Client: How does a small protein grip a site where greasy side chains lie among charges, cysteines and backbone groups that need hydrogen bonds? My target is a bacterial YgiT-type zinc finger domain-containing protein.

Target: MNNQRKDLCSFCGGDGFEERRVDYLYSHDGSYLLVPNTPMEVCLACGMVYYDAAVLKEIERRFFAIQGHLEEPDEYLNVPTVAYA

Starting minibinder: NPPHAVELKNGKVIIPFESFTPKIAIEFLKLQIEILKTSKDPDEIEDAIDIIKMIIELLEEFARQN

Consultant: It has to match both shape and polarity. Every structure and binding effect here is computed, not measured. We compare each design with the reference, the best so far. Residues are the binder's unless marked as the target's.

Client: What about Asn1→Thr in a loop, with Leu8→Asp in the first strand?

Consultant: The start has no reliable pose to read contacts from. This design is predicted to bind more weakly and is dropped. Its pose is also uncertain, leaving the cause unknown.

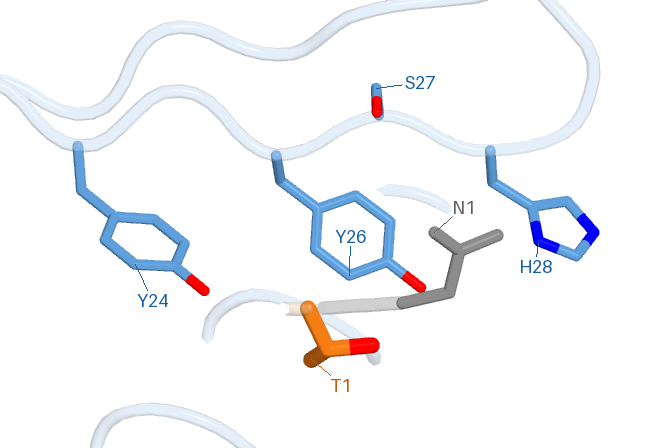
Asn1→Thr, with the old side chain gray, the new one orange, and target Tyr24, Tyr26, Ser27 and His28 blue. In every panel, a dashed line is a polar contact in that particular model; the text counts only contacts that most of the models share.

Client: And Lys9→Arg in a loop, with Ile14→Met in the second strand?

Consultant: Again the old contacts are unknown. The pair is predicted to bind far more tightly and becomes the reference. Met14 rests against target Ser10, Phe11, Met48 and Tyr50, while Arg9 has no lasting partner. Flexible methionine may mould to that patch, though neither mutation is tested alone.

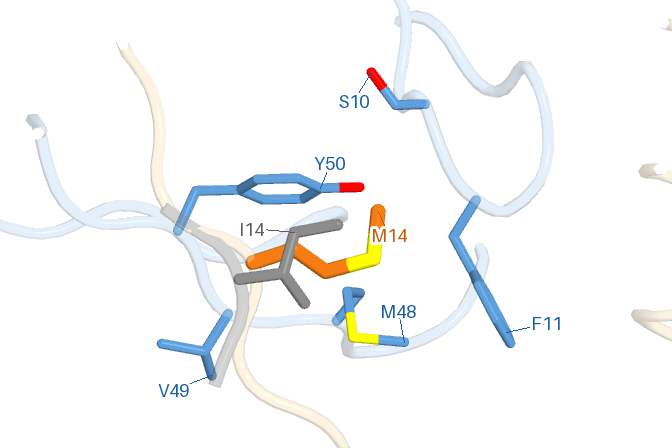
Ile14→Met with target Ser10, Phe11, Met48 and Tyr50.

Client: Met14→Leu with Ile15→Val?

Consultant: Met14 covers that patch; Ile15 touches target Tyr51 and pairs backbones with target Val49. The mutations are predicted to be damaging, so neither stays. Val15 keeps both contacts, but Leu14 misses target Ser10, perhaps for lack of reach.

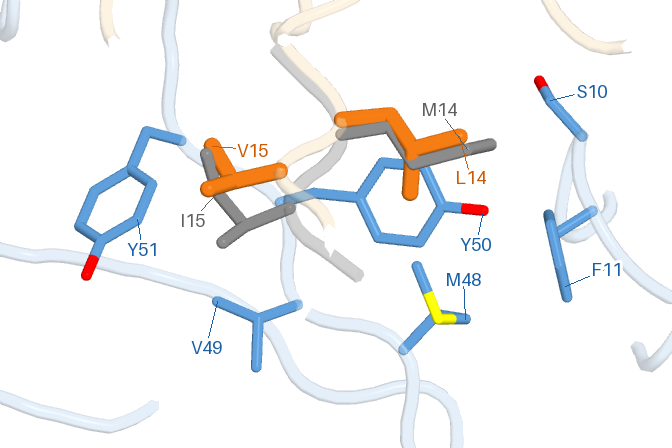
Met14→Leu and Ile15→Val with target Ser10, Phe11 and Met48 through Tyr51.

Client: Phe20→Ile, in the following loop?

Consultant: Phe20 leans on target Phe11. Isoleucine is predicted to be advantageous and is kept. It meets the same ring, so the contacts alone don't explain the gain.

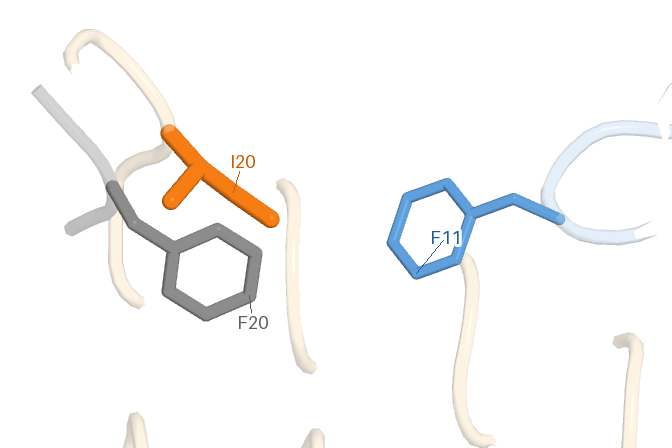
Phe20→Ile with target Phe11.

Client: What does Leu31→Tyr do in the first helix?

Consultant: Leu31 touches only target Cys12. Much tighter binding is predicted, making this the reference. Tyr31 spans target Phe11, Cys12 and Gly13, and contacts appear elsewhere, including Ile35 with target Arg5. The broad ring probably covers the target loop more fully.

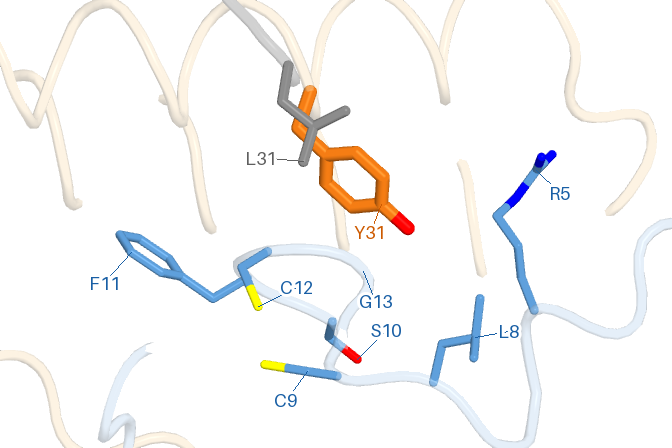
Leu31→Tyr with target Arg5, Phe11, Cys12 and Gly13.

Client: Phe28→Ala and Gln32→Asn, in the same helix?

Consultant: Phe28 lies against target Phe11 and Cys12; Gln32 hydrogen-bonds to the backbone of target Ser10 and Phe11. The pair is predicted to be tolerated, without displacing the reference. Ala28 still touches target Phe11 and Asn32 still bonds to its backbone, which may suffice.

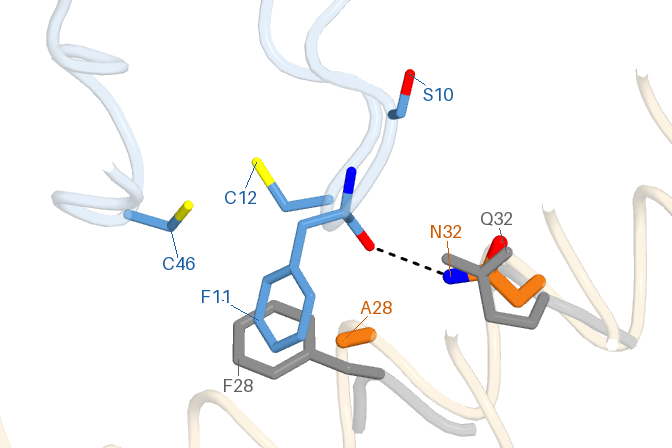
Phe28→Ala and Gln32→Asn with target Ser10, Phe11 and Cys12.

Client: Tyr31→Gln with Thr38→Phe?

Consultant: Tyr31 covers the target loop, and Thr38, further along the helix, hydrogen-bonds to target Arg5. This design is predicted to bind far more weakly and is discarded. Gln31 reaches only target Cys12, Phe38 finds no steady partner, and Ile35 and Glu44 lose target Arg5. Either mutation could be responsible.

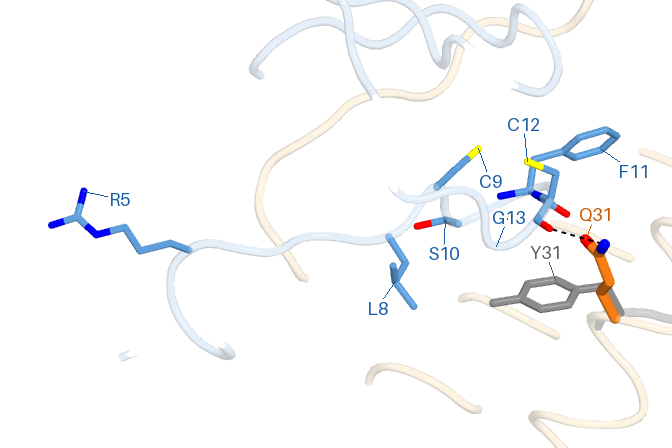
Tyr31→Gln with target Arg5, Phe11, Cys12 and Gly13.

Client: Glu7→Asp and Leu8→Lys, in the first strand?

Consultant: Glu7 forms a salt bridge with target Lys57, and Leu8 sits against target Tyr50. The change is predicted to be very damaging, so the reference stands. Asp7 bonds to target Ser10 instead, Lys8 disengages, and Met14 loses target Ser10 and Phe11. A charge replacing leucine may unsettle the nonpolar packing, though the shorter acid could also matter.

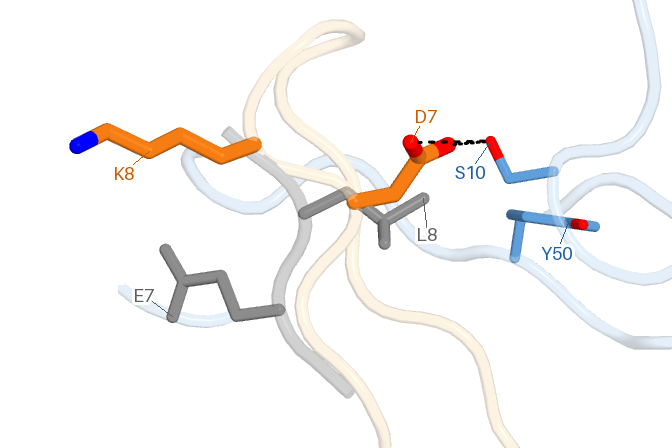
Glu7→Asp and Leu8→Lys with target Ser10 and Tyr50, the old binder overlaid on the new pose.

Client: Gly11→Arg with Glu44→Asp?

Consultant: Gly11, in the second strand, pairs backbones with target Ala53; Glu44, in the second helix, makes a salt bridge with target Arg5. Far weaker binding is predicted, and both are left behind. Arg11 reaches target Glu41 and Tyr50, but the pose shifts, Lys12 loses its bridge to that glutamate, and Asp44 only grazes target Arg5. Arginine's bulk may disturb the strand pairing.

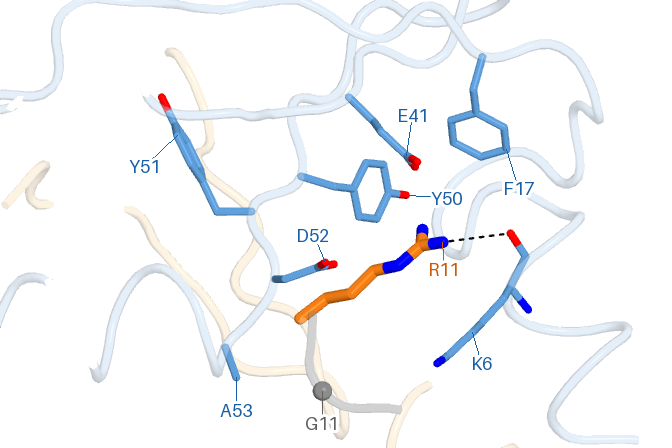
Gly11→Arg with target Glu41, Tyr50 and Ala53, the old binder overlaid on the new pose.

Client: Ile51→Gln, in the second helix?

Consultant: Ile51 contacts target Ser10 and Phe11. Glutamine is predicted to be severely damaging, so isoleucine stays. Gln51 keeps only target Ser10, which Met14 loses. A polar amide is probably a poor neighbour for the target's phenyl ring.

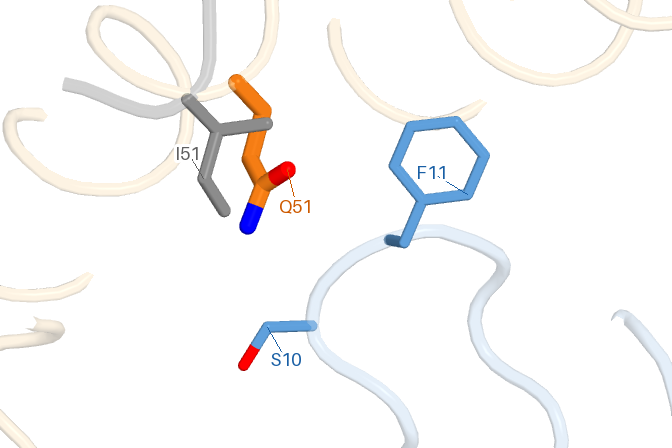
Ile51→Gln with target Ser10 and Phe11.

Client: Ser39→Ala, between the helices?

Consultant: Ser39 just brushes target Arg5. Predicted binding is about the same, and the reference holds. Alanine is equally peripheral, suggesting the hydroxyl adds little.

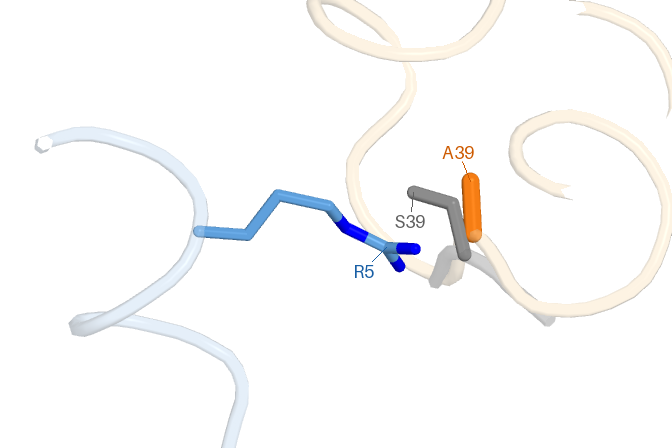
Ser39→Ala with target Arg5.

Client: How about Phe28→His?

Consultant: Phe28 meets target Phe11 and Cys12. Histidine is predicted to be tolerated but isn't adopted. It touches both, so one ring can apparently stand in for the other.

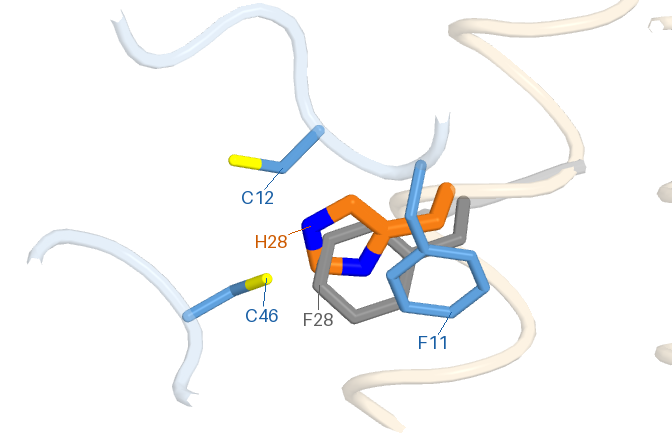
Phe28→His with target Phe11, Cys12 and Cys46.

Client: Phe17→Ser together with Phe28→Ala?

Consultant: Loop residue Phe17 lies across target Phe11, Cys46, Gly47 and Met48, with Phe28 on target Phe11 and Cys12. This design is predicted to bind more tightly and becomes the reference. Ser17 and Ser19 hydrogen-bond to the target backbone at Gly47 and Cys46 respectively, Pro16 meets target Met48, and Ala28 keeps target Phe11, although Thr38 loses its bond. Less bulk may let the loop settle, but neither mutation earns sole credit.

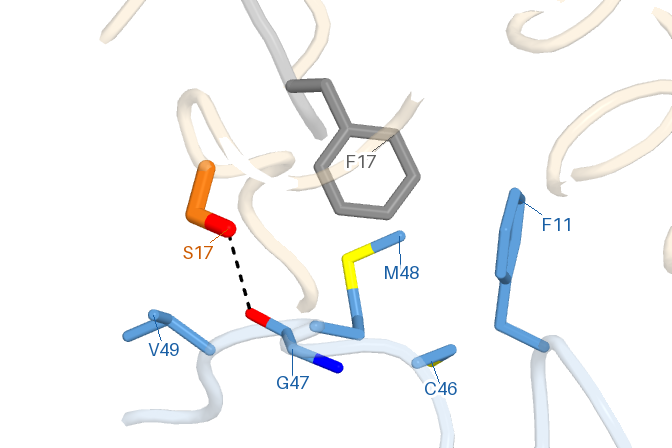
Phe17→Ser with target Phe11, Cys46, Gly47 and Met48.

Client: Lys40→Tyr and Asp41→Leu?

Consultant: These loop residues skim target Met1 and Asn3 respectively. The pair is predicted to be highly damaging and is rejected. No dependable pose remains, so contacts give no explanation; the loop may need polar residues facing water.

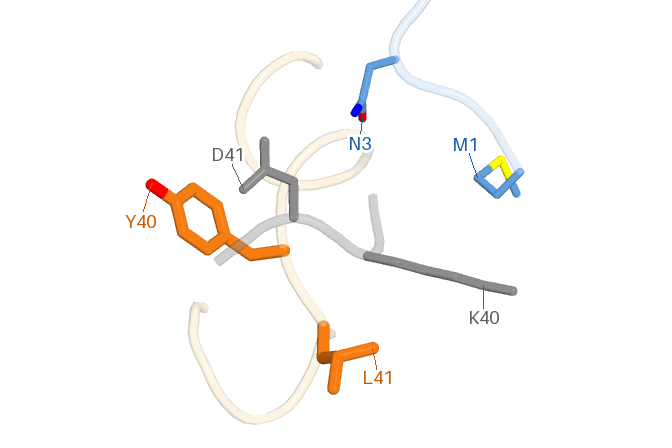
Lys40→Tyr and Asp41→Leu with target Met1 and Asn3, the variant overlaid on the earlier pose.

Client: Glu44→Asp by itself?

Consultant: Glu44 still bridges to target Arg5. Aspartate is predicted to be tolerated, though glutamate stays. The bridge disappears, as do the contacts of Tyr31 and Ile35 with that arginine. They seem dispensable here, which points to Gly11→Arg as the likelier culprit earlier.

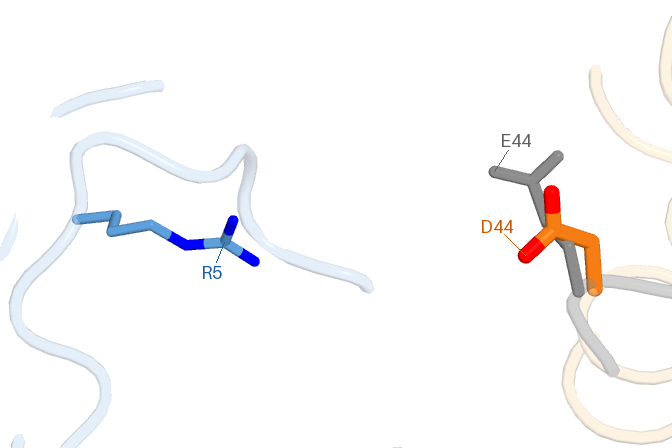
Glu44→Asp with target Arg5.

Client: Ser39→Thr with Lys53→Glu?

Consultant: Ser39 grazes target Arg5, while Lys53, in the second helix, has no regular target partner. Predicted binding hardly changes, and neither is kept. Tyr31 loses target Arg5, but both new residues remain marginal to the interface, probably explaining the indifference.

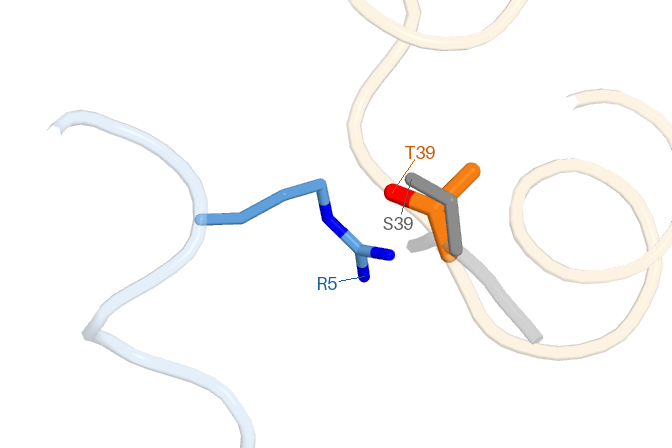
Ser39→Thr with target Arg5.

Client: And Gln32→Tyr?

Consultant: Gln32 bonds to the backbone of target Ser10 and Phe11. With tyrosine the design is predicted to bind more weakly, so glutamine remains. Only the bond to target Ser10 survives, while Tyr31 loses target Arg5 and Phe11, and Leu8 loses target Tyr50. The ring may crowd a space that suits an amide.

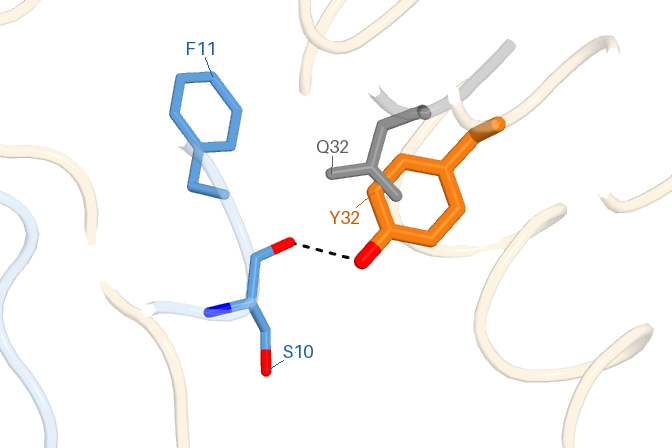
Gln32→Tyr with target Ser10 and Phe11.

Client: Which design is best overall?

Consultant: The one carrying Lys9→Arg, Ile14→Met, Phe17→Ser, Phe20→Ile, Phe28→Ala and Leu31→Tyr. It has a confidently modelled interface and is predicted to bind far more tightly than the start.

Its sequence: NPPHAVELRNGKVMIPSESITPKIAIEALKYQIEILKTSKDPDEIEDAIDIIKMIIELLEEFARQN

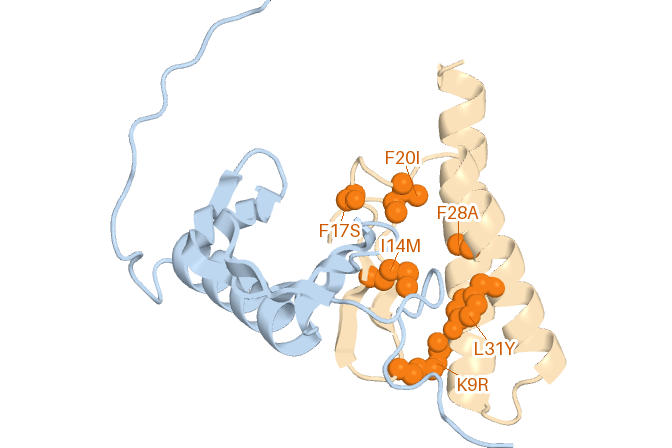
The final complex, with the target pale blue, the binder pale orange and side chains differing from the start as orange spheres.

Client: So what does this target want?

Consultant: The predictions favor a strand, Gly11 through Ile15, paired with the target backbone at Ala53, Tyr51 and Val49, with Leu8 against target Tyr50 and Lys12 beside target Glu41 and Asp52. They favor a largely nonpolar enclosure for target Phe11: methionine at binder position 14, isoleucine at 20 and 51, and tyrosine's ring at 31. Alongside it, an amide at 32 and serines at 17 and 19 bond to the target backbone, while position 28 needs no large ring and 39 and 44 accept modest changes.

They disfavor glutamine at 51 and tyrosine at 32. On the less direct evidence of paired mutations, they also argue against charge at 8, bulk at 11, losing the ring at 31, and greasy replacements at 40 and 41.